Interviewer: What surface of the target does this antibody Fv cover?

Designer: The target is ENY2, a transcription and mRNA export factor from flowering plants. The Fv covers a mostly helical face, rich in charged side chains, and the short loops between the helices. All complexes here are models, and every binding outcome is a prediction drawn from them.

Interviewer: Here is the target: MKPKASVNRPPTPDVVENVPEREPTLQELINIKLIETGEKERLMELLRERLVDCGWKDEMETLCRAVVKKKGRNNVTVDELVHVITPKGRVSIPDSVKAELLQRIRTFLVSAAL

And the starting Fv, our first reference: VH: DVQLQESGPSLVKPSQTLSLTCSVTGDSITKNEWSWIRKFPGNRLEYMGFVGYGDRANYNPSLKSRISITRDTSKNQYYLDLNSVTTEDTATYYCANRRLDYWGQGTLVTVSA VL: DIVLTQSPATLSVTPGNSVSLSCRASQSVDISLHWYQQKSHESPRLLIKYAEVLQSGIPSRFSGSGSGTDFTLSINSVETEDFGMYFCQQSEEYPLTFGGGTKLEIK

This is the structural model for those sequences.
Amino acid sequence: MKPKASVNRPPTPDVVENVPEREPTLQELINIKLIETGEKERLMELLRERLVDCGWKDEMETLCRAVVKKKGRNNVTVDELVHVITPKGRVSIPDSVKAELLQRIRTFLVSAAL
Amino acid sequence: DVQLQESGPSLVKPSQTLSLTCSVTGDSITKNEWSWIRKFPGNRLEYMGFVGYGDRANYNPSLKSRISITRDTSKNQYYLDLNSVTTEDTATYYCANRRLDYWGQGTLVTVSA
Amino acid sequence: DIVLTQSPATLSVTPGNSVSLSCRASQSVDISLHWYQQKSHESPRLLIKYAEVLQSGIPSRFSGSGSGTDFTLSINSVETEDFGMYFCQQSEEYPLTFGGGTKLEIK
């Protein structure tokens, strides 16, 4: 059994007794927790769903066709296409989707007693 | 297929609030982000803003102090409120998805004393 | 805001002839320029996305070209159903903006 739990008191020091080189940051600890509970996978699925539903995927396919048409099929490689599309894809993710994901992470952390 | 239909008054007096409804059929409004656009006499089009996930909105800065775009997911509707209108707000108002791929039919709103 | 200037304001053409409509942006919009048709008492209809990508259901006589600041919509062999207003629209930055339109009318 385990424990429990009783260790939810504020942590102190790390703790770090002299081998701190590999101690994870808070961001790394949060990521580990998201992975261990399966919440990261659920968040990625939510993101995919939102991007398909709002037409982001179709828009990126249209943008890809535009780039290929402008450069000519014989003049573009997959690597060039990815290089052009990736920054446009990132900036076109709706801010409201990003905010929704952050809210879910915050709620998850609170309910998991972190 | 998604369809959008604007509704609301066709006549509004100066200084009042113009309030319009967009009814969405064929899909849930929670699956997309939704815009308002207007077309003035003389064929000038102006993007007004959108509402997205979590009721977050983004507005054209030219309208920011006067505009509110909200939604009601239980009615599958979203709304435009434009405060303190003047005759210069006379226009045909359209709802559309955020990327303007598909539009409603439009509704003419006249602002007149 | 990015200003889009369309020319000419009115274009008169005999059906069967070909025309080109111009849209110029006040700063580069890369390829994020789209074309709409609007006939009387109808909502705008998307014709072309990203300067050159013809949308499903749009006749192949429509085509687009350009990048950066200068864009062209071309209609080969204009049909009577093509008369109406044409608008360009940019999506490079918010707020989204539209050109002033070109009216295509019968000569």

Numbering runs sequentially along each chain. Binder residues are marked VH or VL, and the others are the target's. What happens with VL Asp30Asn, Val53Ser and Gln55Ser together?

Designer: VL Asp30 in CDR-L1 forms a salt bridge with Lys88. In CDR-L2, VL Val53 rests on Thr62, Arg65 and Ala66, while VL Gln55 grazes Thr62. The variant scores far below the reference, with no reliable pose. Losing a charge pair and nonpolar packing could both contribute.

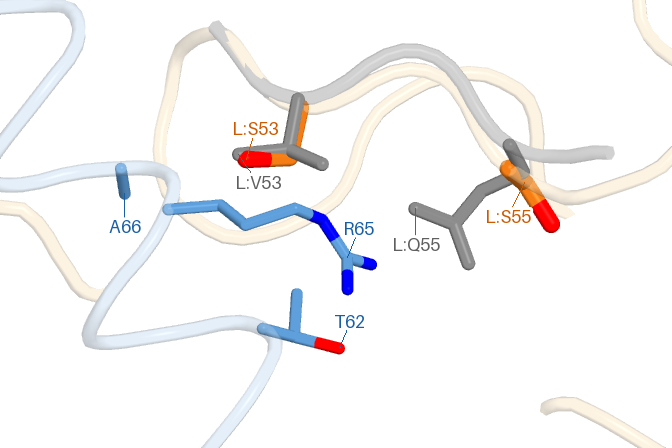
VL Val53Ser and Gln55Ser overlaid on the earlier pose near Thr62, Arg65 and Ala66, with old side chains gray, new ones orange and target residues blue. These views use one predicted model apiece and draw its polar contacts as dashes; the text follows the consensus of the predictions, so the two can differ.

Interviewer: And VH Glu33Trp?

Designer: This CDR-H1 glutamate lies against Pro94 and hydrogen-bonds to Ser96. The calculation strongly disfavors the swap and finds no convincing complex. An indole may be too bulky there.

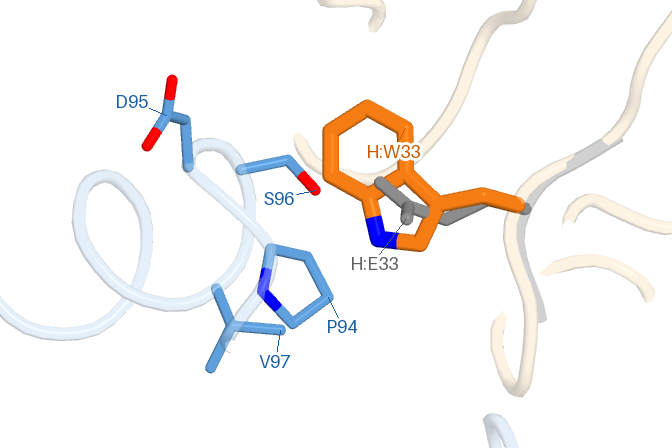
VH Glu33Trp overlaid on the earlier pose, beside Pro94 and Ser96.

Interviewer: What about VH Tyr53Trp and Arg99Lys with VL Glu52Phe?

Designer: VH Tyr53 in CDR-H2 contacts Arg50, Cys54, Ser96 and Val97. VH Arg99 in CDR-H3 hydrogen-bonds to the Cys54 backbone and touches Glu59. VL Glu52 in CDR-L2 meets Lys69 and pairs with Lys70. Predicted affinity decreases sharply. With no dependable pose, the loss cannot be assigned to one swap.

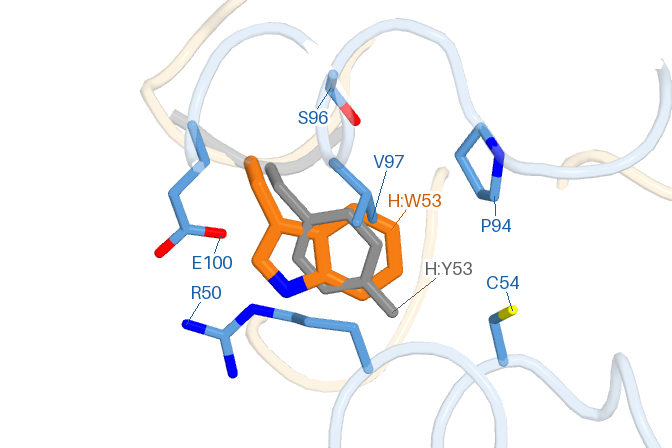
VH Tyr53Trp with Arg50, Cys54, Ser96 and Val97.

Interviewer: Suppose VL Glu52Phe comes with VH Lys31Arg and Tyr53Phe.

Designer: Besides the sites just described, that changes VH Lys31 in CDR-H1, which touches Asp53 and bonds to Cys54 backbone to backbone. The variant scores level with the reference, which stays. VH Arg31 gains a salt bridge to Asp53, VH Phe53 keeps the tyrosine's packing, and VL Phe52 lies on Ala66, Lys69 and Lys70. The lost backbone bonds to Cys54 and Ser96 and the lost Lys70 bridge may offset the gains.

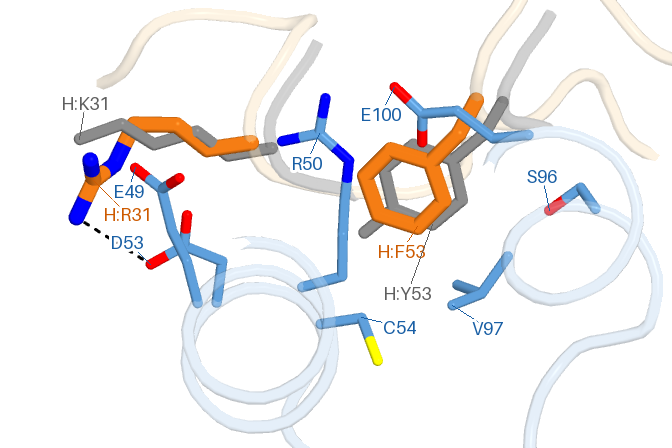
VH Tyr53Phe and Lys31Arg near Arg50, Asp53, Cys54 and Val97.

Interviewer: How do VH Arg98Glu, VH Arg99Gln and VL Ile31Ala fare?

Designer: VH Arg98 only brushes Pro94, VH Arg99 meets Cys54 and Glu59, and VL Ile31 in CDR-L1 packs against Leu63 and Lys70. The set scores far lower and has no credible pose. Possibly a more negative CDR-H3 suits acidic Glu59 poorly, or alanine leaves a gap.

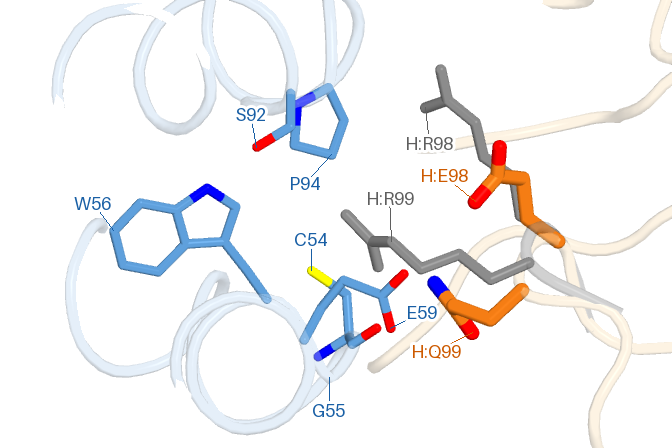
VH Arg99Gln and Arg98Glu overlaid on the earlier pose, near Cys54, Glu59 and Pro94.

Interviewer: What does VH Tyr53Met do alone?

Designer: It replaces the ring lying on Arg50, Cys54, Ser96 and Val97. Predicted affinity is essentially unchanged. Methionine keeps that packing except at Cys54, so an aromatic ring seems dispensable.

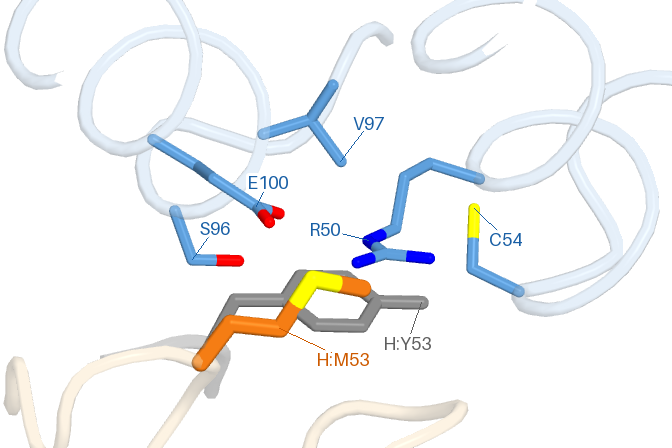
VH Tyr53Met with Arg50, Cys54, Ser96 and Val97.

Interviewer: And VL Asp30Glu?

Designer: That lengthens the acid paired with Lys88. The calculation has no preference, so aspartate stays. The bridge persists, and VL Glu92 also pairs with Lys88. Either length apparently reaches this flexible lysine.

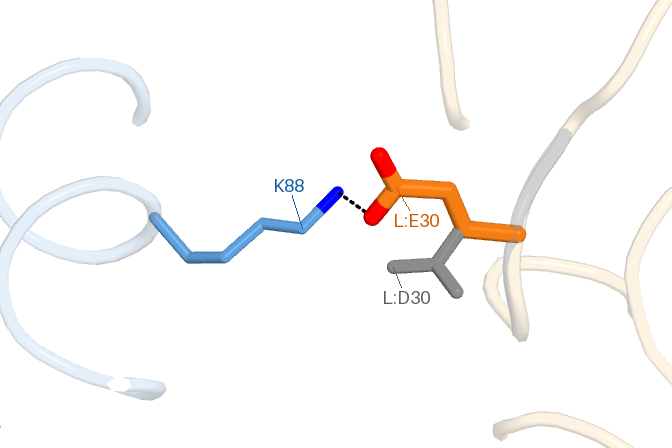
VL Asp30Glu beside Lys88.

Interviewer: What about VH Glu33His?

Designer: This is again the glutamate on Pro94 and Ser96. The swap scores about even with the reference. Histidine preserves both the packing and the hydrogen bond, while VH Arg99 gains a salt bridge to Glu59. Negative charge seems optional here.

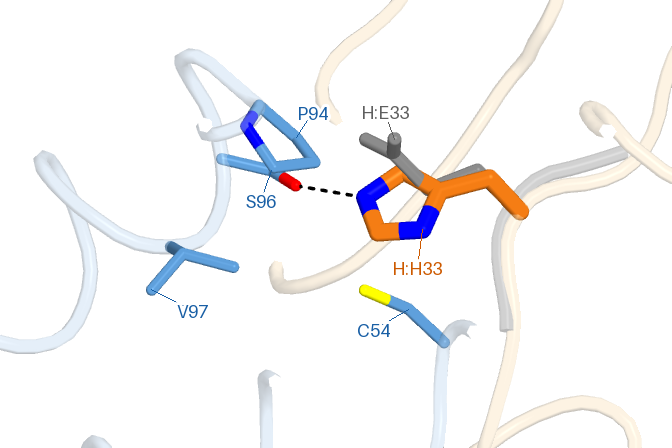
VH Glu33His with Pro94 and Ser96.

Interviewer: And VH Glu33Asn?

Designer: A shorter amide faces the same Pro94 and Ser96. Predicted affinity decreases steeply, and no pose is trustworthy. The contacts don't explain why, since asparagine can also hydrogen-bond.

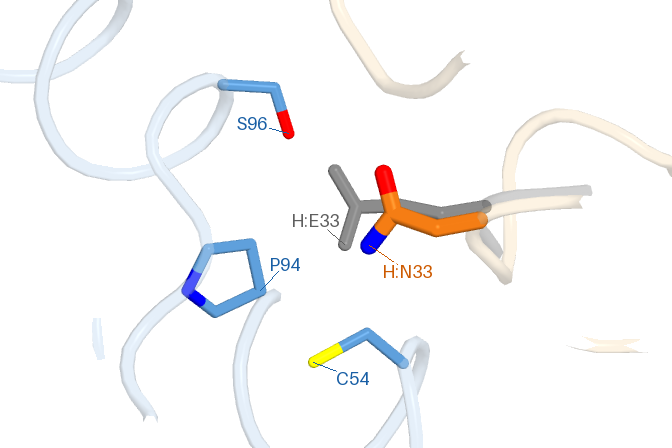
VH Glu33Asn near Cys54, Pro94 and Ser96.

Interviewer: The next step combines VH Tyr53Lys with VL Glu52Gln and Glu92Thr.

Designer: The tyrosine packs by Arg50 and Val97, VL Glu52 pairs with Lys70, and VL Glu92 in CDR-L3 just reaches Lys88. The combination is heavily disfavored by the calculation, without a reliable pose. All three swaps make the binder more positive near basic target residues, which may matter.

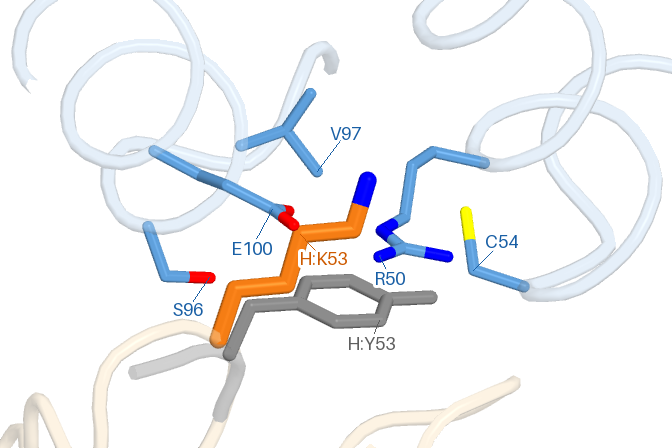
VH Tyr53Lys overlaid on the earlier pose, near Arg50, Cys54 and Val97.

Interviewer: What about VH Tyr53Lys by itself?

Designer: Only the tyrosine's contacts, including its backbone bond with Ser96, are directly at stake. The variant scores far below the reference, again with no settled pose. This swap could therefore account for the previous step, perhaps by putting positive charge beside Arg50 and nonpolar Val97.

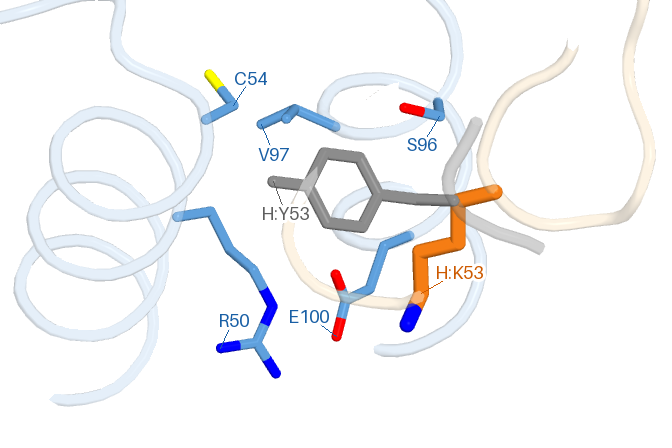
VH Tyr53Lys with Arg50, Cys54, Ser96 and Val97.

Interviewer: And VL Glu52Asn?

Designer: The glutamate packs against Lys69, shares a backbone hydrogen bond with it and bridges to Lys70. Predicted affinity increases, and this becomes the reference. Asparagine gives up the bridge but keeps the Lys69 contacts, settles on Ala66 and hydrogen-bonds to its backbone. VL Glu92 also pairs with Lys88. A short amide fitted against the helix may be worth more than an exposed charge pair.

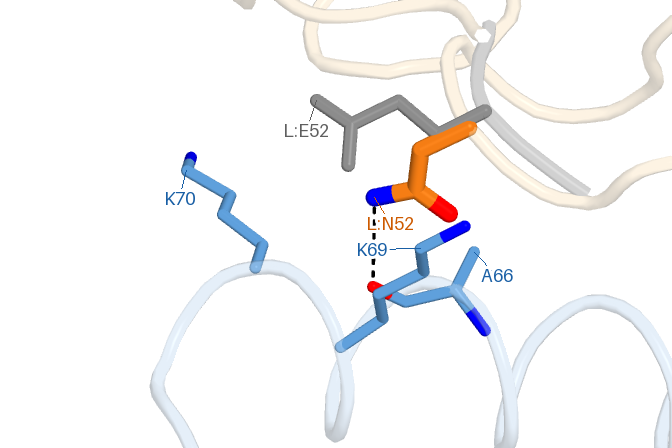
VL Glu52Asn with Ala66, Lys69 and Lys70.

Interviewer: On that reference, what do VH Glu33Asp, VH Arg99Tyr and VL Gln55Met do?

Designer: Here VH Glu33 rests on Pro94, VH Arg99 touches Glu59 and bonds to the Ser92 backbone, and VL Gln55 skims Thr62. The variant scores much the same and is not kept. VH Asp33 hydrogen-bonds to Ser96 and the Asp95 backbone, VH Tyr99 spreads over Gly55, Trp56 and Glu59, and VL Met55 still hardly reaches Thr62. Repulsion between VH Asp33 and Asp95 may cancel some of the benefit.

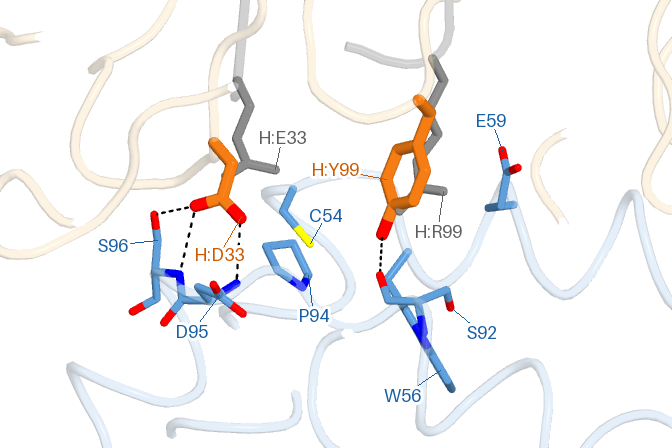
VH Arg99Tyr and Glu33Asp near Trp56, Glu59, Asp95 and Ser96.

Interviewer: And VH Glu33Asp and Arg99Tyr with VH Tyr53Asn?

Designer: The first two start from the same contacts, and VH Tyr53 now covers Cys54, Pro94, Ser96 and Val97. The calculation strongly favors this trio, making it the reference. VH Asp33 and Tyr99 sit much as in the previous step, and VH Asn32 again bonds to Cys54 and Ser96. VH Asn53 touches only Ala99. A smaller residue may let its neighbors seat better, but VL Gln55 also differs between these steps, so the credit belongs to the combination.

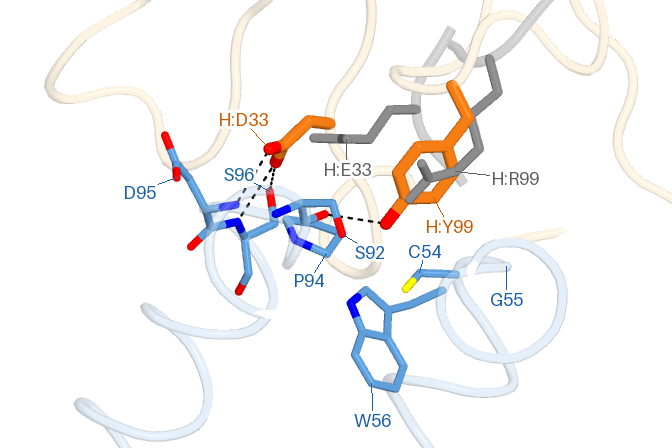
VH Arg99Tyr and Glu33Asp near Gly55, Trp56, Asp95 and Ser96.

Interviewer: What follows from VH Lys31Arg, Asn53Phe and Tyr99Arg?

Designer: VH Lys31 lies against Arg50 and pairs with Asp53, VH Asn53 touches Ala99, and VH Tyr99 covers Gly55, Trp56 and Glu59. Predicted affinity decreases greatly. VH Arg31 keeps the bridge and VH Phe53 reaches Ser96, but VH Arg99 leaves Gly55 and Trp56 uncovered. VH Asp33 loses its packing on Pro94 and Asp95, and VH Asn32 its bond to Cys54. These positions probably depend on each other.

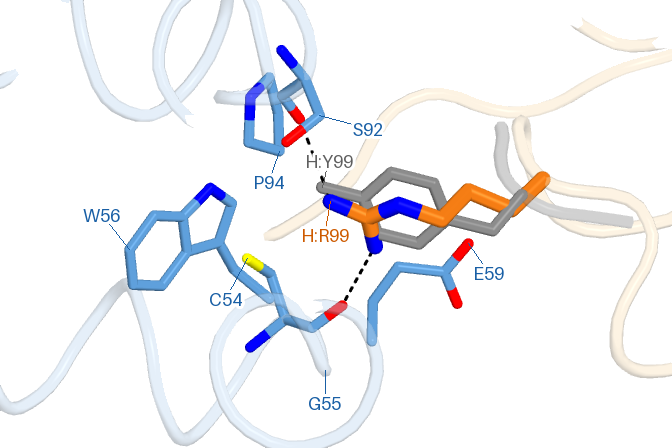
VH Tyr99Arg with Gly55, Trp56, Glu59 and Ser92.

Interviewer: And VH Phe50Ile with VL Asn52Lys and Glu92Ile?

Designer: VH Phe50 in CDR-H2 grazes Asp95, VL Asn52 holds Ala66 and Lys69, and VL Glu92 pairs with Lys88. The variant scores far below the reference and yields no believable pose. Placing lysine beside Lys69 and Lys70 while removing a salt bridge is a plausible cause.

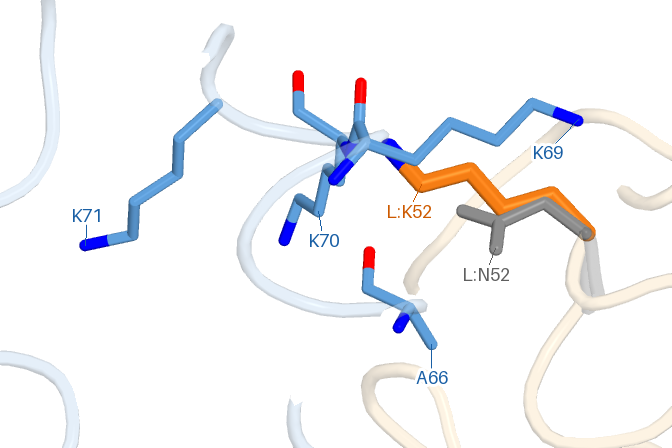
VL Asn52Lys overlaid on the earlier pose, near Ala66, Lys69 and Lys70.

Interviewer: Which design comes out best overall?

Designer: The one carrying VL Glu52Asn and VH Glu33Asp, Tyr53Asn and Arg99Tyr. It scores far above the start, with a confidently modeled interface: VH: DVQLQESGPSLVKPSQTLSLTCSVTGDSITKNDWSWIRKFPGNRLEYMGFVGNGDRANYNPSLKSRISITRDTSKNQYYLDLNSVTTEDTATYYCANRYLDYWGQGTLVTVSA VL: DIVLTQSPATLSVTPGNSVSLSCRASQSVDISLHWYQQKSHESPRLLIKYANVLQSGIPSRFSGSGSGTDFTLSINSVETEDFGMYFCQQSEEYPLTFGGGTKLEIK

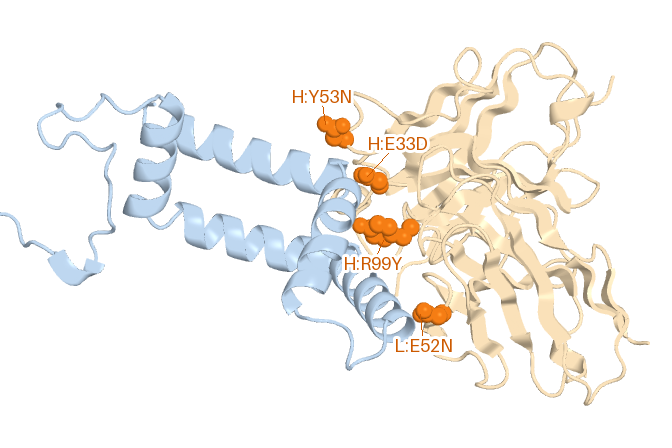
The final complex, with the target pale blue, the binder pale orange and the changed side chains as orange spheres.

Interviewer: So what does this target want from a binder?

Designer: On VH, the predictions favor Asp33 bonding around Asp95 and Ser96, a small Asn53, and an aromatic Tyr99 over Gly55 and Trp56, taken as a set. In the model, VH Arg98 supports them by pairing with Asp95, and VH Lys31 with Asp53.

On VL, they favor a short amide at 52 against Ala66. The best design also keeps VL Ile31, Tyr50 and Val53 packed along the helix from Thr62 to Lys70, VL Lys49 paired with Glu59, and acids at VL 30 and 92 facing Lys88.

They disfavor tryptophan or asparagine at VH 33 and lysine at VH 53, each tested alone on the starting design. Combinations that strip the acids near Lys88 or put lysine at VL 52 also score poorly, though the individual causes remain uncertain.